# Side-chain changes in a nanobody directed at a *Rhizobium subbaraonis* substrate-binding protein

The surface covered by the binder consisted of helices and adjoining loops on a substrate-binding family protein from *Rhizobium subbaraonis*, possibly one domain of it. The binder was a 118-residue nanobody. All structures were predicted, and every outcome came from computed assessment of their interfaces, not from measurement.

Target: MKDKDLTVSTVRLAPDRFVVFVDGPDAYAPYAVLHEAGVKRTAYETVTDGTIVKRPDWEELTNLDGDVLLYVSASGFESGPDDALEKQVTENPLWQLLPAVQAGRAHRVDRGPWQSFHGISSANRILDDVERYILADE

Starting binder: QVQLVESGGGLVQPGGSLRLSCVASGFTDGVRILNWFRQAPGKEREFVAGVLKALGLTYYADSVKGRFTVSRDDAKNTVYLQMNSLKPEDTGVYYCKRYGLTREGRLWGQGTQVTVSS

Co-folded model of the target and the binder:
Amino acid sequence: MKDKDLTVSTVRLAPDRFVVFVDGPDAYAPYAVLHEAGVKRTAYETVTDGTIVKRPDWEELTNLDGDVLLYVSASGFESGPDDALEKQVTENPLWQLLPAVQAGRAHRVDRGPWQSFHGISSANRILDDVERYILADE
Amino acid sequence: QVQLVESGGGLVQPGGSLRLSCVASGFTDGVRILNWFRQAPGKEREFVAGVLKALGLTYYADSVKGRFTVSRDDAKNTVYLQMNSLKPEDTGVYYCKRYGLTREGRLWGQGTQVTVSS
């Protein structure tokens, strides 16, 4: 009965639709690193075909029901308390219904390594985020 | 239980070579990601080399590129670091670090000392 693994959802915030890079055979590099580290995604975020990305609307966002949520702002500016897109999304009642948000386990991650993968420094920063946000749930 | 064991360190002259091994045992989810780090006296631990099997990539810190080669043997749960053309600034304790989901999966090894001096 205790065989259920912790699951992680990821999402990039965008002006029109959300962007979810999936775990699958053709996964984009940051998410291939996540997979190789042993991180499990939700069923919605796991594919067996060549899909790389899904673009859910607000109703479909409820499929991101992981125990932990990592999110990336898509603004062209450094993240901060005045990021208008992030505020609009995180203050929306539908965002507040996400399990990870209710549990206080929704974390912003840096845009650089998660959106502009550049070898060694990006891979190490992604692994640091895994250690910080997924393993530190104690 | 689970453990990471580094070996192969030693004292070597400048220009010499050493091969380090990191053996992972007790992990039911295999090797996952094993990276090499090092720490010189009075300095912070720094990344040296890594391999990402899923991406088919090996990558190195600039200070060791062209001189060090990382490889892994999944059948033996082992990652190797071949160090050539060693310099005094390569002196330090070399650690492997495993990245995995569980608490056991975020282990550091105890380290193996590499000393490069004439």

Numbering runs sequentially along each chain, without an antibody scheme. Each design was made from, and compared with, the best so far, termed the incumbent. Residues belong to the binder unless assigned to the target.

## 1. Positions 32 and 102

The first design changed R to K at position 32 (CDR1) and T to E at position 102 (CDR3). Neither had assignable contacts, since the starting binder could not be placed reliably. It ranked worse. Its placement was equally uncertain, leaving no structural explanation.

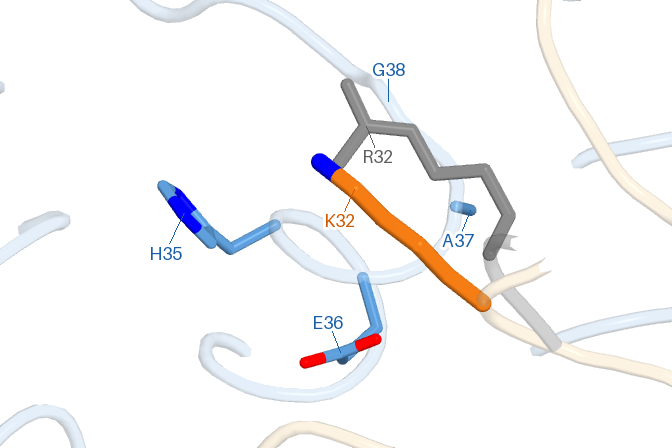
R to K at position 32 beside target H35, E36, A37 and G38, with the old side chain gray, the new one orange and target residues blue. The close-ups each come from a single predicted structure, whose polar contacts are dashed; the text follows the consensus of the predictions, so the two can differ.

## 2. Positions 59 and 101

The still unplaced starting binder next received Y to G at position 59 (CDR2) and L to V at position 101 (CDR3). This design came out far ahead in the prediction and became the incumbent. In a now well-defined complex, V101 rested on target G38 and V39, while G59 grazed target I120. Smaller residues may have allowed a closer approach, although neither change can be credited alone.

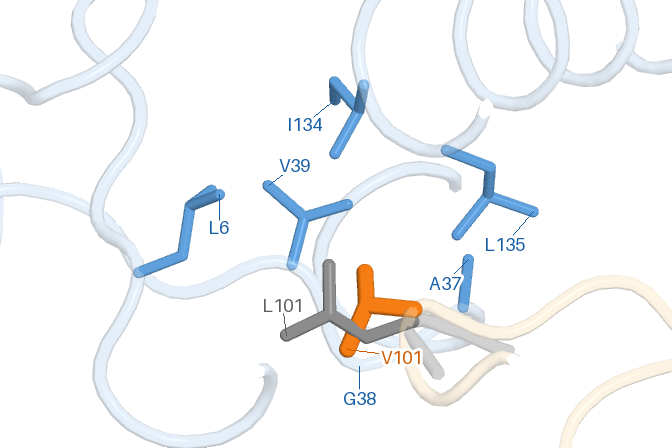
L to V at position 101, with target A37, G38, V39 and L135.

## 3. Positions 33 and 100

The changes were I to K at position 33, which lay against target E36, A37 and L127, and G to L at position 100, which brushed target A37 and L135. The pair was computed to be highly unfavorable. No reliable placement remained. Either burying a charge in a largely nonpolar patch or crowding the glycine's position could have been responsible.

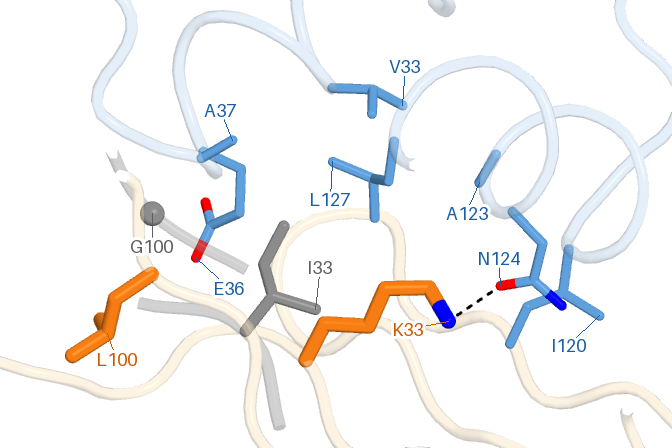
I to K at position 33 and G to L at 100, with target E36, A37 and L127.

## 4. Position 32

R to K at position 32 was tested alone, replacing a side chain that leaned on target A37. The design fell behind in the prediction. The lysine lay against target E36 instead. Charge was conserved, so arginine's reach or flat guanidinium group probably mattered.

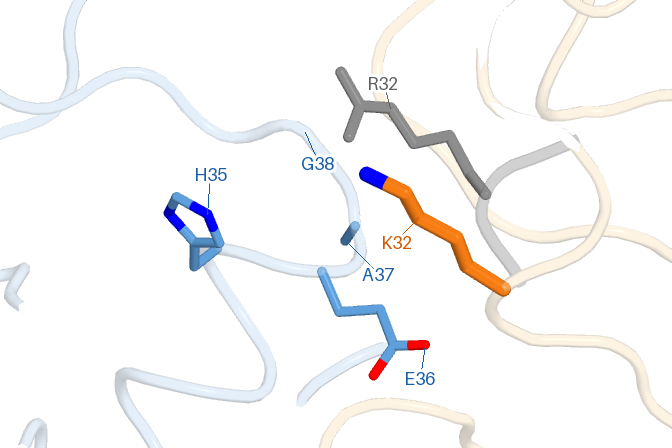
R to K at position 32, with target E36 and A37.

## 5. Positions 99 and 100

Y to E at position 99 removed a ring lying on target L127, and G to P at position 100 replaced the glycine near target A37 and L135. A much weaker binder was expected. The complex became ill-defined, perhaps because glutamate suited the leucine poorly or proline constrained the loop.

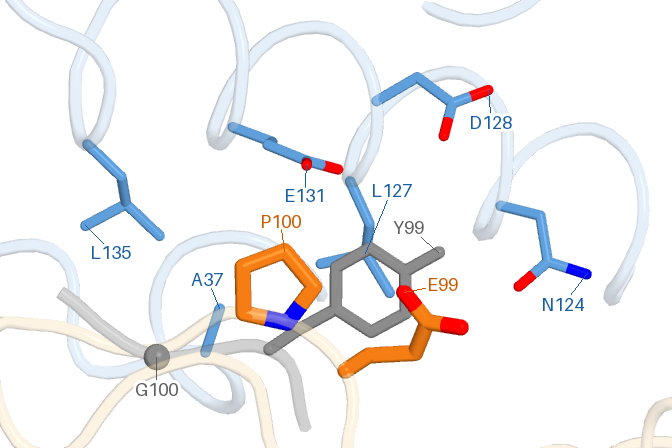
Y to E at position 99 and G to P at 100, with target A37, L127 and L135.

## 6. Position 102

T to E at position 102 altered a residue in marginal contact with target L135. It ranked worse. The glutamate found no stable partner. R103 gained a salt bridge to target E138, R32 met target E36 and L52 met target V33, but F47 left target N124 and L52 lost its packing on target E36 and I120. The losses apparently outweighed the gains.

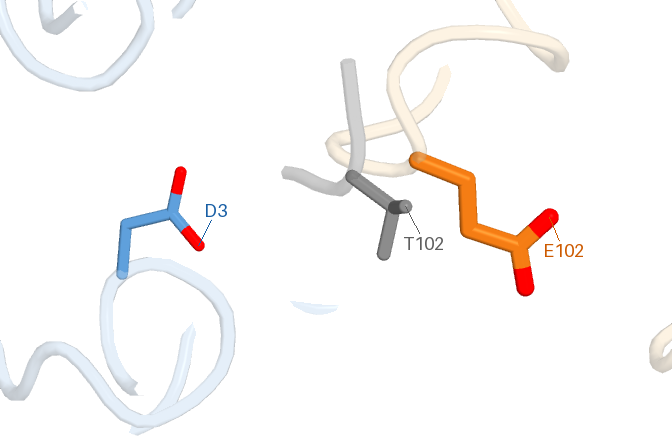
T to E at position 102, with target D3.

## 7. Positions 57 and 97

This design combined L to T at position 57, which covered target F117 and G119, with K to A at position 97, which formed a salt bridge to target E131. It came out far behind in the prediction, without a dependable pose. Reduced hydrophobic cover, the missing charge pair, or both may have been the cause.

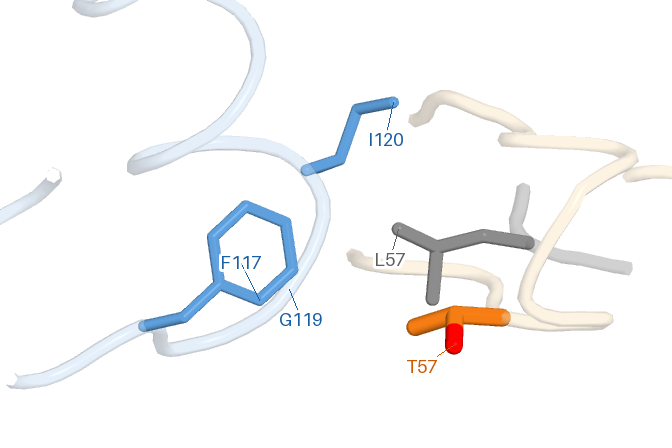
L to T at position 57, with target F117, G119 and I120.

## 8. Positions 102 and 106

T to E at position 102, at the edge of target L135, returned alongside R to N at position 106 (CDR3), where arginine had no persistent contact. The result was expected to be a much stronger binder, and both changes entered the incumbent.

N106 settled against target L135, while E102 again lacked a partner. R32 and L52 gained packing on target E36 and V33, respectively, as F47 and L55 lost target N124 and A29. Comparison with design 6 attributes the gain to asparagine, whose short, neutral side chain presumably fitted better beside the leucine.

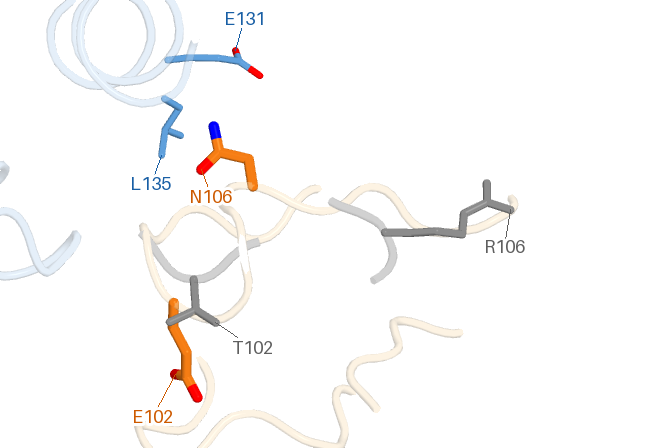
R to N at position 106 and T to E at 102, with target E131 and L135 and the old binder laid onto the new pose.

## 9. Position 57

L to W at position 57 enlarged the side chain lying across target F117 and G119. The change was computed to be unfavorable. Tryptophan kept only the contact with target F117, suggesting that its rigid rings followed this loop less closely than leucine.

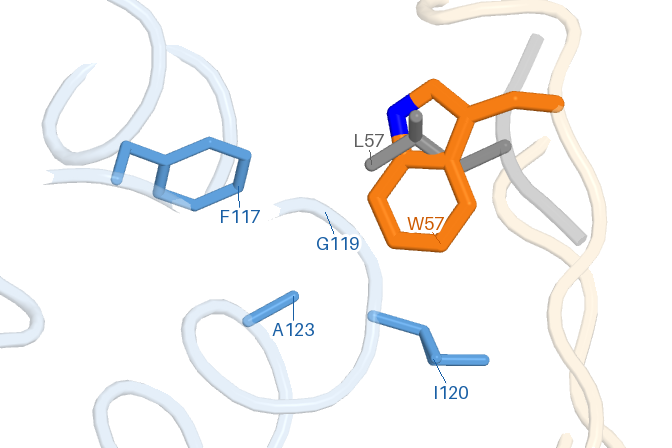
L to W at position 57, with target F117, G119 and I120.

## 10. Position 59

G to A at position 59 added one methyl group where the binder skimmed target I120. The design ranked far worse and could no longer be placed confidently. This position apparently had no room for a side chain, or needed glycine's backbone freedom.

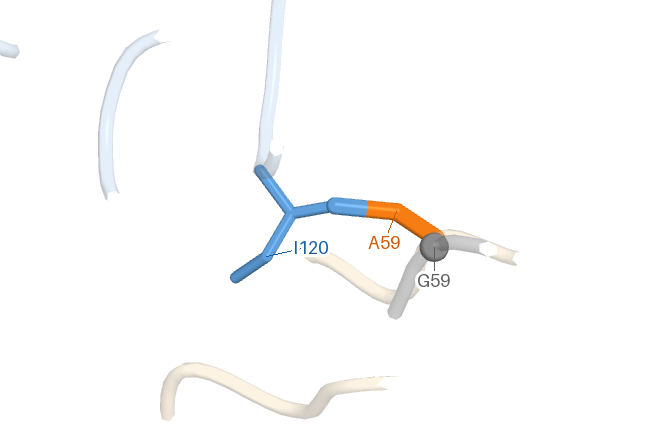
G to A at position 59, with target I120.

## 11. Positions 50 and 57

Two CDR2 changes were paired: G to W at position 50, just touching target I120, and L to A at position 57, over target F117 and G119. Predicted binding was much weaker. No credible pose emerged, possibly because tryptophan obstructed the approach while alanine gave up packing.

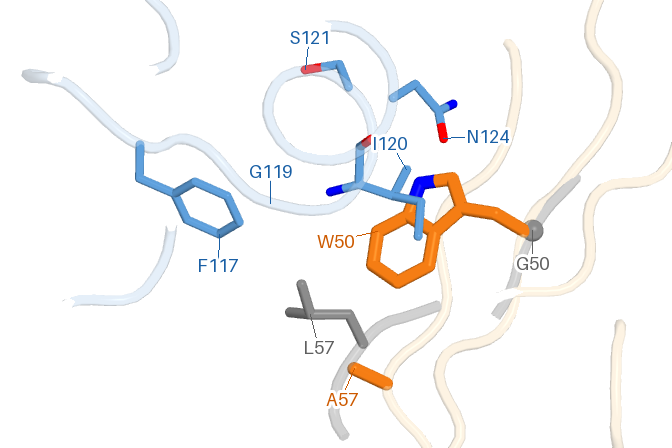
G to W at position 50 and L to A at 57, laid onto the earlier pose, with target F117, G119 and I120.

## 12. Positions 103 and 106

R to P at position 103 replaced a residue grazing target K4, and N to A at position 106 one resting on target L135. Together they were computed to be strongly unfavorable. Proline still grazed target K4 and L55 regained target A29, but alanine scarcely reached target E131 and L135. Lost contact at 106 was a plausible cause, though proline may also have strained CDR3.

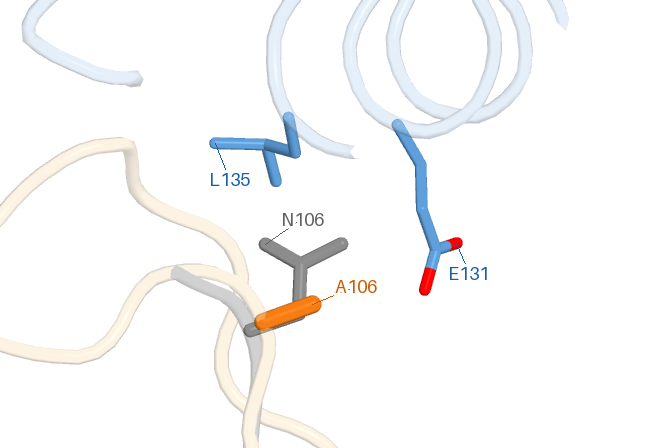
N to A at position 106, with target E131 and L135.

## 13. Positions 57 and 105

L to A at position 57, over target F117 and G119, was joined by G to K at position 105, which lightly touched target M1 and L135. The design came out behind in the prediction. Neither new residue held a contact, and the binder shifted. L55 moved from target A32 to target G119 and I120, perhaps filling the vacated space, and A54 met target A32. R32 and L52 lost packing on target E36 and V33. That a pose survived implicates tryptophan in the larger setback of design 11.

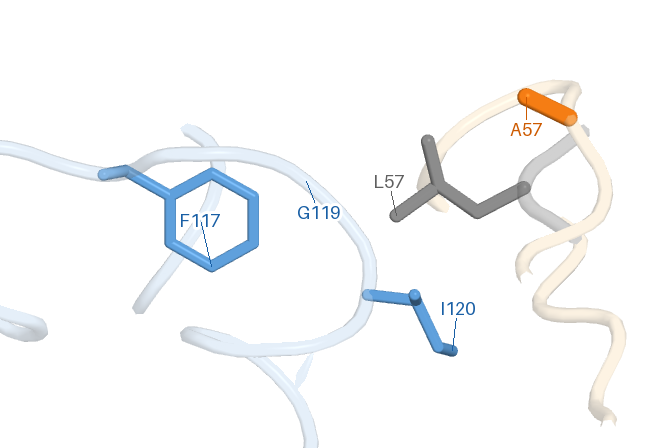
L to A at position 57, with target F117, G119 and I120.

## 14. Positions 59 and 103

G to F at position 59, beside target I120, accompanied R to Y at position 103, at the fringe of target K4. The design ranked far worse, with its placement unresolved. Since even alanine at 59 had disrupted the complex, phenylalanine was the likelier cause.

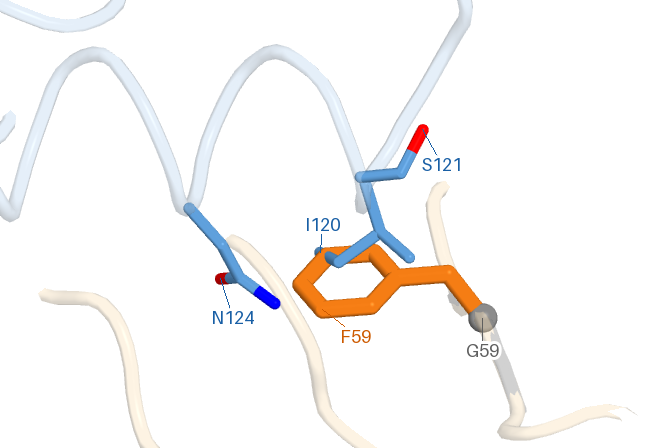
G to F at position 59, laid onto the earlier pose, with target I120, S121 and N124.

## 15. Position 32

R to Y at position 32 replaced an arginine that now lay along target E36 and formed a salt bridge with it. This was expected to be a weaker binder. Tyrosine made only a hydrogen bond between its backbone and that of target E36. V31 gained target E36 and G38, F47 regained target N124, and L52 lost target V33. The new contacts probably could not replace arginine's combination of shape and charge.

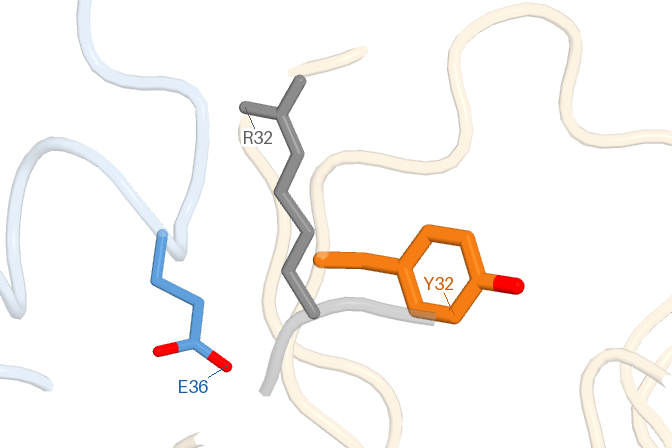
R to Y at position 32, with target E36 and the old binder laid onto the new pose.

## 16. Position 55

L to M at position 55 (CDR2) altered a side chain resting on target A32. It ranked better and became the incumbent. Methionine spanned target A29, A32, V33 and F117, with a backbone hydrogen bond to target E36, and L57 gained target I120. The longer, unbranched chain likely adapted better to this nonpolar patch.

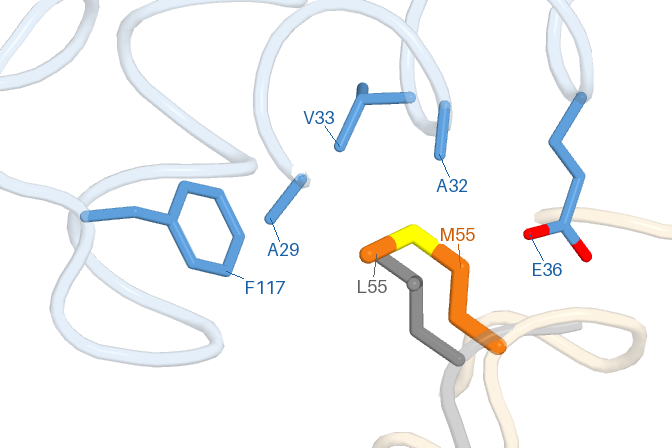
L to M at position 55, with target A29, A32, V33, E36 and F117.

## 17. Positions 35 and 106

N to T at position 35 (CDR1) replaced a hydrogen-bond partner of target N124. N to H at position 106 replaced a residue that hydrogen-bonded to target E131 and lay on target L135. The design fell far behind in the prediction and lacked a trustworthy pose. Threonine may have been too short or histidine too bulky to preserve those bonds.

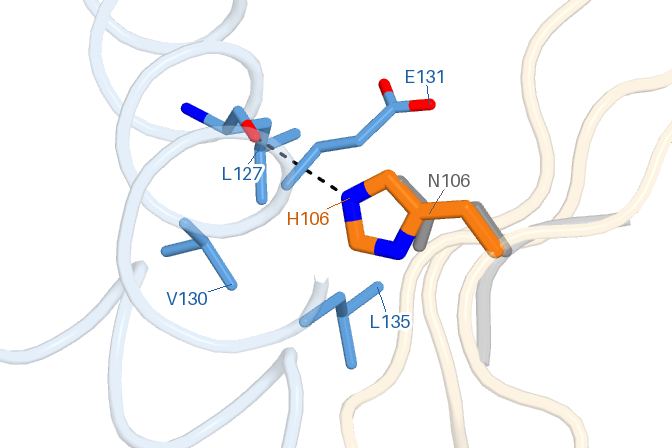
N to H at position 106, with target L127, V130, E131 and L135.

## The resulting binder and the preferences of the target

Design 16 was the best overall, ranking far better than the start, with a confidently predicted interface. It carried M55, G59, V101, E102 and N106.

Final binder: QVQLVESGGGLVQPGGSLRLSCVASGFTDGVRILNWFRQAPGKEREFVAGVLKAMGLTGYADSVKGRFTVSRDDAKNTVYLQMNSLKPEDTGVYYCKRYGVEREGNLWGQGTQVTVSS

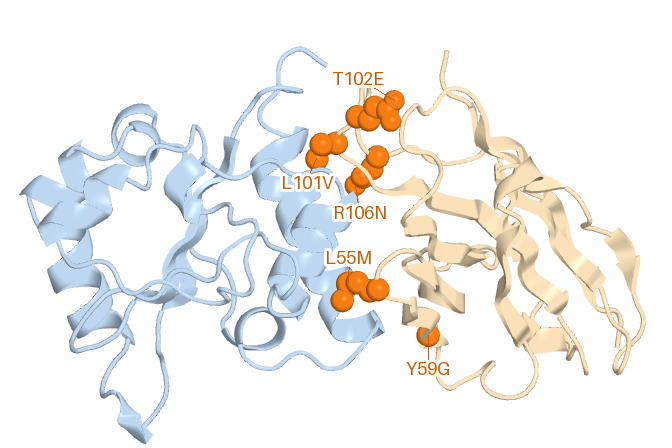
The whole final complex, with the target pale blue, the binder pale orange and side chains differing from the start as orange spheres.

The predictions favored hydrophobic side chains fitted to the target's nonpolar patches: flexible M55 across target A29, A32, V33 and F117, medium-sized L57 on the target's F117 loop, and compact V101 on target G38, V39 and L135. I33 and Y99 covered target L127, while the unvaried F47 and L52 lay on target I120 and V33, respectively.

Polar contacts completed the modelled interface. Target E36 met R32 and the backbone of positions 53 to 55, target N124 bonded to N35, and target E131 paired with K97 and the short amide of N106.

The predictions argued against any side chain at 59, tryptophan at 57, and lysine or tyrosine at 32. E102 was carried along without evidence of benefit. Replacing G50, G100 or G105, shrinking L57, or altering I33, N35, K97, Y99, R103 or N106 was also disfavored, although only in paired changes.